An arginine juts from a helix of the target, a MerR family transcriptional regulator from Actinomycetes, with a histidine beside it and two more arginines on a nearby strand. A 65-residue minibinder is modelled against this surface. Every structure and binding outcome here comes from computer prediction, with nothing measured.

Target sequence: MKSIGEVAARFGLPTHVLRHWEAEGLLAPARAGDRRRYTDADLYQVAAILISKEAGFGLADIRTMLAARTAPARHEVMARHRERLLARIARAQAALDMLEGGLECPHDDIMTCPHFQGFLADRLQSPAATEPDRRTADRS

Starting binder: GNPWYEDYTPEEVFEIILRILVRDLAEGDFESMEDFREELADAESYLRALGLTEEEKERALRAVQ

The predicted pose of the binder on its target:
């Protein structure tokens, strides 16, 4: 069994983060006397929270996902997050396309760059005509 | 950004952490007042790196009564 300080050091977390996760219902370490004691199961729970945060889940979704008693409930949270990730990928790809065109452009003034002018024109037109599905969804 | 406390300002986070640490002190989760003060100082240093000001800190301290 490990103390809060030992767990914090092991995972590279501030101790106040572990206390906050417990207050949010994500951890429930036992008490030995007055002190928190983390079991191996608690360490797996800490690791699961970290992996989920690396995947971009917020704490409320992590709590729902890890506490879910049925696969459908967990899948709903995951499916919403997948859509958020796909949207982020699409935006990142559009930004990369703009950058790559700019890196190839010899113009001193970016406002005269034909590639950048294309992005400006697309932005100034109706959103339904040019952006959400074709450039980003089709590439993924 | 605040990697551990999404959607909170540094002042809000400091108040949250302070309330938790004071509660835990009262429940006996610290071996000494020195350990409590050290954890509080660590939290303050973390939040000062994120922009917590002295006035915001003092305001949060007054709010936790």
């Amino acid at each position: 069994m490990k103390s809060i300080g030992e767990v914090a050091a092991r995972f590279g977390l501030p101790t106040h983060v572990l206390r906050h996760w417990e207050a949010e219902g994500l951890l429930a370490p036992a008490r030995a006397g007055d002190r928190r004691r983390y079991t191996d199961a608690d360490l797996y729970q800490v690791a699961a929270i970290l992996i989920s945060k690396e995947a971009g889940f917020g704490l409320a979704d992590i709590r729902t996902m890890l506490a879910a008693r049925t696969a459908p409930a967990r899948h709903e949270v995951m499916a919403r997050h997948r859509e958020r990730l796909l949207a982020r990928i699409a935006r990142a790809q559009a930004a990369l396309d703009m950058l790559e065109g700019g890196l190839e452009c010899p113009h001193d003034d970016i406002m005269t760059c034909p590639h950048f002018q294309g992005f400006l024109a697309d932005r100034l037109q109706s959103p339904a005509a040019t952006e959400p599905d074709r450039r980003t969804a089709d590439r993924s | 950004g605040n990697p551990w406390y999404e959607d909170y300002t540094p002042e809000e986070v400091f108040e949250i952490i302070l309330r938790i640490l004071v509660r835990d002190l009262a429940e006996g989760d610290f071996e000494s007042m020195e350990d409590f003060r050290e954890e509080l100082a660590d939290a303050e240093s973390y939040l000062r790196a994120l922009g917590l000001t002295e006035e915001e800190k003092e305001r949060a301290l007054r709010a936790v009564q």

That arginine is the target's R19. All substitutions below are in the binder, and each variant is compared with its parent, the best design so far.

## Variant 1: P3F and E31G

Binder P3 hydrogen-bonds through its backbone to target K53, while E31 forms a salt bridge with target R35. Are P3F and E31G likely to hurt the interaction?

Result: No, they should help, and this variant becomes the parent. F3 keeps the hydrogen bond and lies against target K53 and E54, while G31 gives up the bridge. The ring may gain by covering those side chains' hydrocarbon stems, though neither substitution is tested alone.

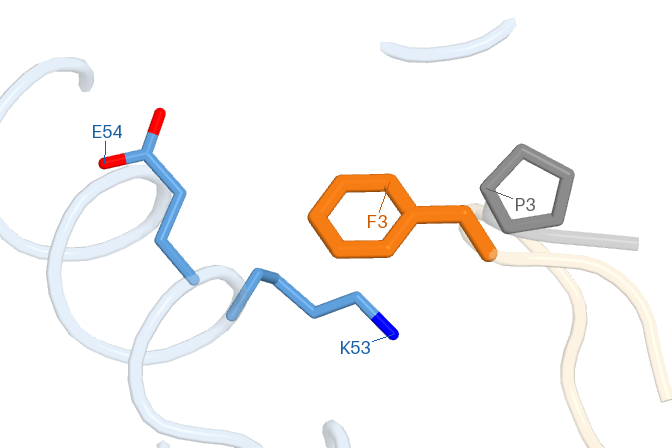
P3F beside target K53 and E54, with the old side chain gray, the new one orange and target residues blue. The close-ups each come from a single predicted structure, whose polar contacts are dashed; a bond that most other predictions lack is treated as absent in the text.

## Variant 2: L21W and E39L

Binder L21 rests against target R19, and E39 bonds to both R19 and target T15. Do L21W and E39L enhance binding?

Result: No, predicted binding falls sharply, and no reliable pose emerges. Leucine cannot replace the acid's polar bonds, and tryptophan may crowd R19.

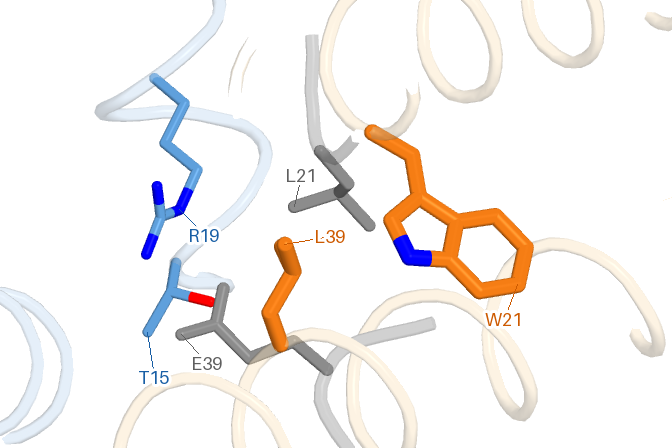
E39L and L21W with target T15 and R19.

## Variant 3: G28H and G31T

Both binder glycines sit in a loop that grazes target R35, with G28 also near D34. Is the G28H/G31T variant predicted to be the better binder?

Result: No, it is predicted far worse, with its placement uncertain. Such faint contacts explain little, but the loop may need backbone angles that glycine adopts most easily.

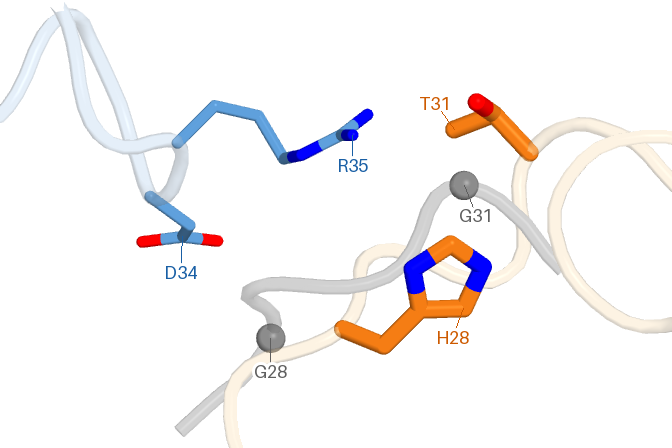
G28H and G31T, laid onto the parent's pose, near target D34 and R35.

## Variant 4: D29S and E39I

Binder D29 forms salt bridges with target R19 and R36, plus hydrogen bonds to R35 and R36. E39 holds target T15 and R19. Which direction does binding move with D29S and E39I?

Result: Steeply downward in the prediction, leaving no trustworthy pose. Removing both acids probably leaves the arginines short of partners.

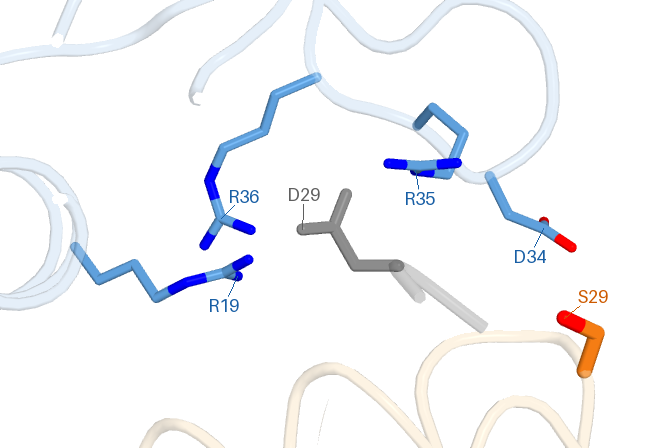
D29S, laid onto the parent's pose, with target R19, R35 and R36.

## Variant 5: I17Y and D29W

Binder I17 leans on target H16, and D29 still pairs with the arginines. Are I17Y and D29W likely to weaken the interaction?

Result: Yes, a large loss is predicted, and the binder finds no convincing position. The missing charge could be responsible, as could the bulk of either ring.

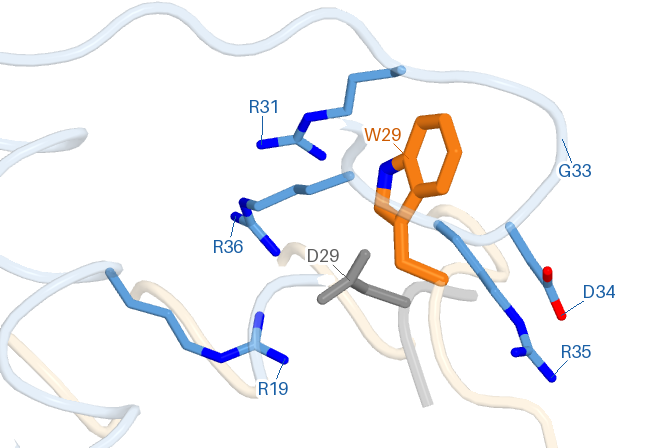
D29W among target R19, R31, R35 and R36.

## Variant 6: F3V and E6L

In the binder's N-terminal loop, F3 covers target K53 and E54, while E6 bridges to K53 and touches G58. Do F3V and E6L strengthen binding?

Result: No, computed binding is much weaker. V3 keeps only the backbone hydrogen bond, and L6 only the G58 contact. Losing both ring and acid around K53 seems to outweigh binder Y8's new contacts with target H20 and E24.

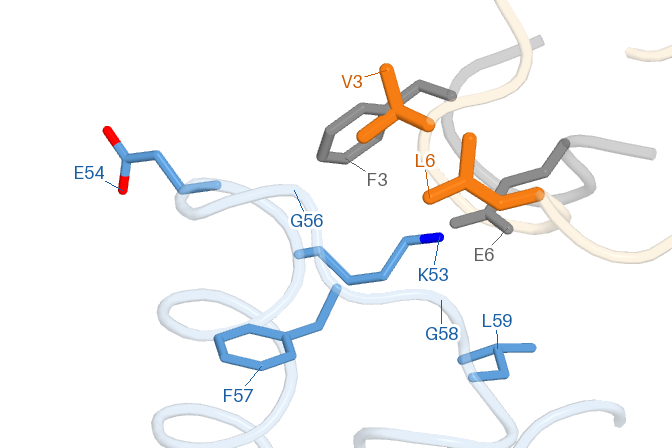
E6L and F3V with target K53, E54 and G58.

## Variant 7: F3Y and D29E

Binder F3 lies on target K53 and E54, and D29 engages R19, R35 and R36. Do the conservative substitutions F3Y and D29E make a better binder?

Result: No, it is predicted worse. Y3 has no lasting target contact, and E29 trades its former partners for target R31. Charge alone appears insufficient here, since the longer acid reaches a different arginine, though Y3 may share the blame.

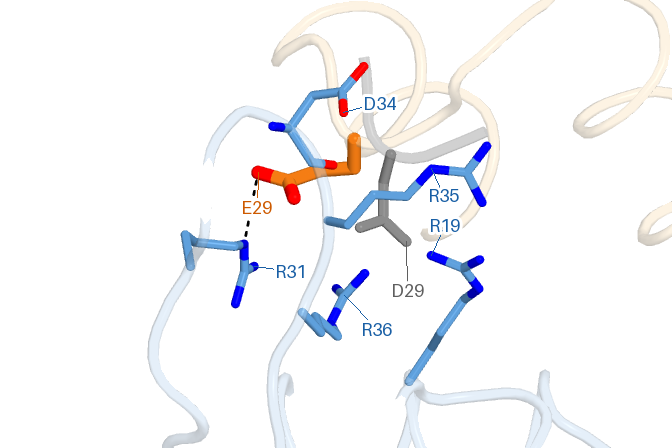
D29E with target R19, R31, R35 and R36.

## Variant 8: F3I and Y5L

Binder Y5 hydrogen-bonds to target H16 and nestles against H16, V17 and H20, while F3 covers K53 and E54. Which way do F3I and Y5L move binding?

Result: Far downward in the model, with no dependable pose. Branched side chains may replace these flat rings poorly, and leucine lacks tyrosine's hydroxyl.

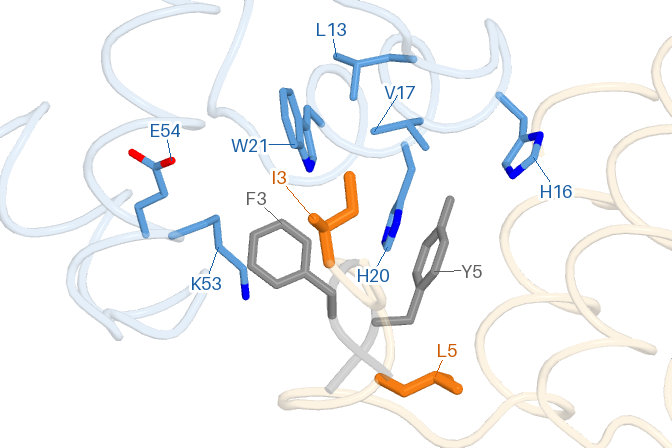
F3I and Y5L with target H16, V17, H20, K53 and E54.

## Variant 9: W4Y and Y8K

Binder W4 fills a hydrophobic patch of target L13, P14, V17, W21 and L50. Y8 has no consistent target contact. Should we expect W4Y and Y8K to hurt?

Result: No, they are predicted to help, and both carry forward. Y4 retains only L13, V17 and W21, and K8 stays clear of the target. The contacts do not explain the gain.

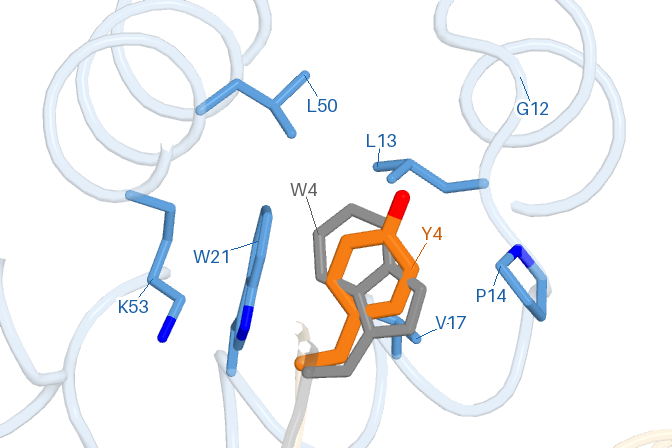
W4Y with target L13, P14, V17, W21 and L50.

## Variant 10: D7L and I17L

Binder D7 brushes the target's terminal S140, and I17 sits against target H16. Do D7L and I17L improve binding?

Result: No, predicted binding drops a long way. L7 makes no stable contact, L17 still meets H16, and binder I20 leaves target H20. With new bonds appearing elsewhere, including binder K8 to target E24, the size of the loss has no clear explanation.

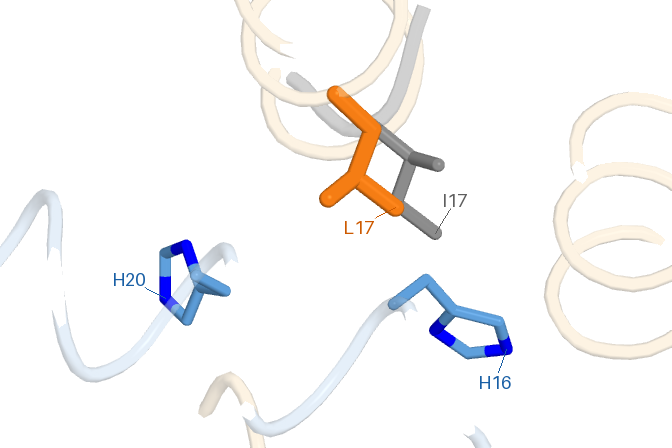
I17L beside target H16 and H20.

## Variant 11: Y5E and Y46F

Binder Y5 contacts target H16 and H20, and Y46, on the second helix, also rests on H16. Is Y5E/Y46F predicted to beat the parent?

Result: No, it is predicted comparable, so the parent stays. The pose shifts: E5 hydrogen-bonds to target H20 and touches L59, but approaches the like-charged E24. F46 meets target P14 and H16. Gains and losses may cancel in this arrangement.

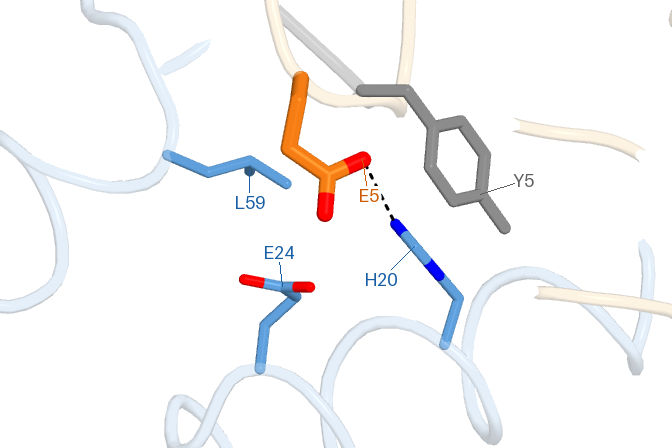
Y5E with target H20, E24 and L59, the parent laid onto the new pose.

## Variant 12: E6D and L47V

Binder E6 bridges to target K53, touches G58 and L59, and hydrogen-bonds to the L59 backbone. L47 has no regular target contact. Where does binding go with E6D and L47V?

Result: Upward in the prediction, making this the new parent. D6 preserves all those contacts, binder Y4 gains a backbone hydrogen bond to target W21, and binder I16 reaches target H20. The shorter acid may draw the loop closer, although V47 could contribute indirectly.

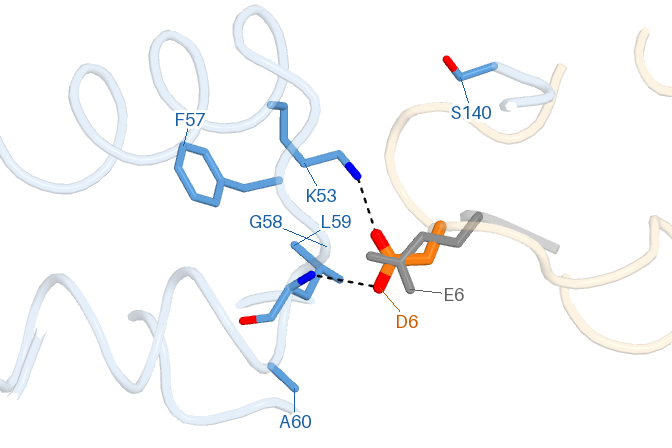
E6D with target K53, G58 and L59.

## Variant 13: Y4N and E27R

Binder Y4 lies on target L13, V17 and W21, while E27 just skims target D34. Are Y4N and E27R likely to harm the interaction?

Result: Yes, they are predicted to weaken it. N4 keeps V17 and the backbone bond but loses packing against L13 and W21. R27 brings positive charge near target R31 and R36. Both lost hydrophobic cover and repulsion are plausible causes.

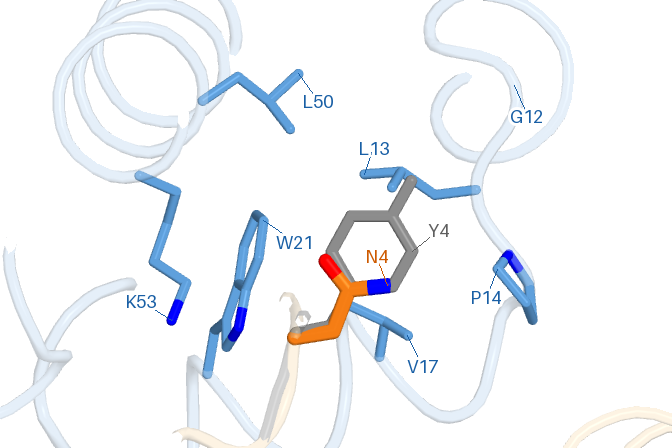
Y4N with target L13, V17 and W21.

## Variant 14: D6E and I20Y

Binder D6 links target K53 to the G58–L59 stretch, and I20 rests on target R19 and H20. Do D6E and I20Y enhance binding?

Result: No, predicted binding is essentially unaltered, and the parent stands. E6 keeps K53 and L59, while Y20 adds contact with target A23 and a hydrogen bond to H20. The two contacts gained in variant 12 disappear, perhaps offsetting those additions.

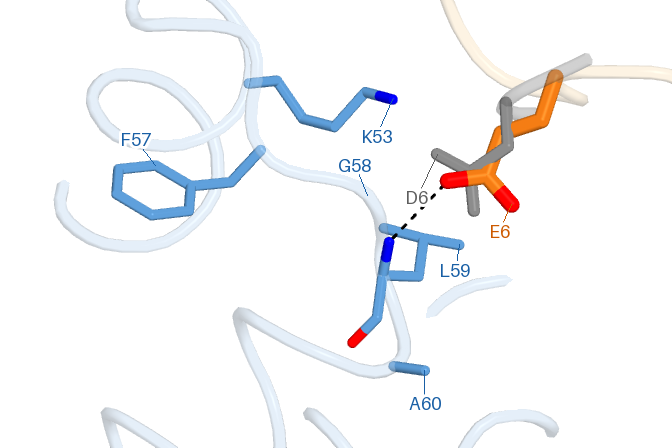
D6E with target K53, G58 and L59.

## Variant 15: Y5M and D6M

Binder Y5 holds target H16 and H20, and D6 pairs with target K53. Is Y5M/D6M predicted to bind better?

Result: No, it is predicted far worse. The binder shifts, with M5 moving to target L59 and A60, and M6 making a backbone hydrogen bond to target T136. Methionine probably cannot supply the polar interactions that position this loop.

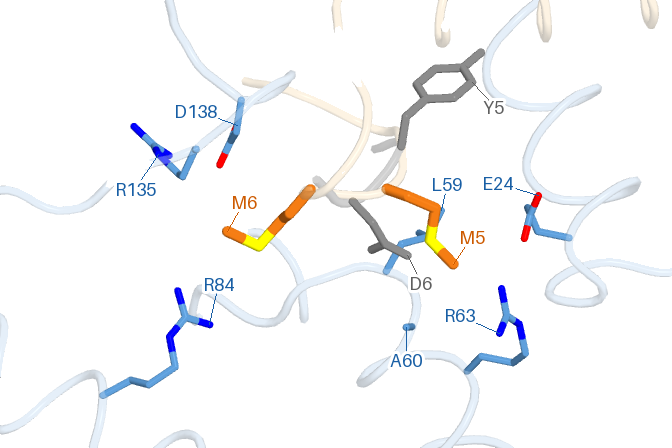
Y5M and D6M with target E24, L59 and A60, the parent laid onto the new pose.

## Variant 16: Y4F and I17K

Binder Y4 covers target L13, V17 and W21, and I17 abuts target H16. Which direction do Y4F and I17K take binding?

Result: Sharply downward in the model, without a credible pose. Phenylalanine should suit a hydrophobic patch, so the new charge near H16 is the likelier suspect, though the pair cannot be separated.

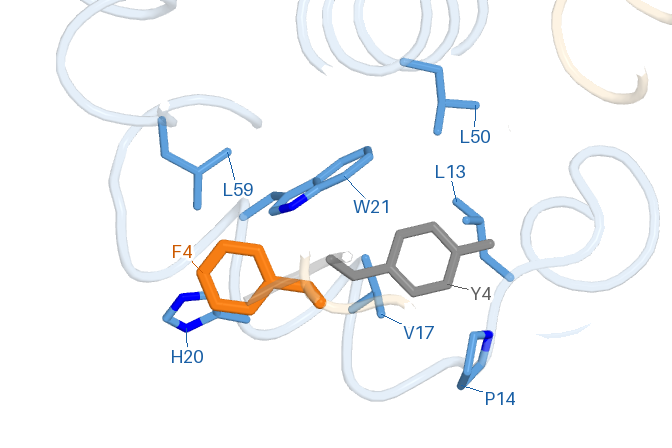
Y4F with target L13, V17 and W21.

## The final design

Variant 12 is the best overall, carrying P3F, W4Y, E6D, Y8K, E31G and L47V. It is predicted to bind far better than the start, with a confidently modelled interface.

Final binder: GNFYYDDKTPEEVFEIILRILVRDLAEGDFGSMEDFREELADAESYVRALGLTEEEKERALRAVQ

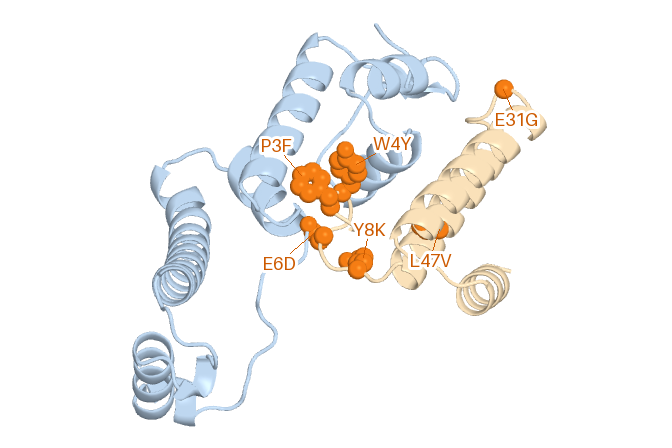
The final complex, with the target pale blue, the binder pale orange and side chains that differ from the start as orange spheres.

## What this target wants

The predictions favor acids facing the target's arginines: binder D24, D29 and E39 all pair with target R19, and D29 also reaches R35 and R36. In the N-terminal loop, they favor phenylalanine at position 3 over target K53 and E54, an aromatic at 4 on the L13/V17/W21 patch, and an acid at 6 for K53. Binder Y5, I17 and Y46 surround target H16, while I20, L21 and F30 pack around R19. Positions 5, 20 and 46 show some tolerance.

Because substitutions come in pairs, the warnings are tentative. The predictions argue against removing the acids at binder positions 6, 29 and 39, lengthening D29, replacing I17 or both loop glycines at 28 and 31, and putting positive charge beside the target's arginines.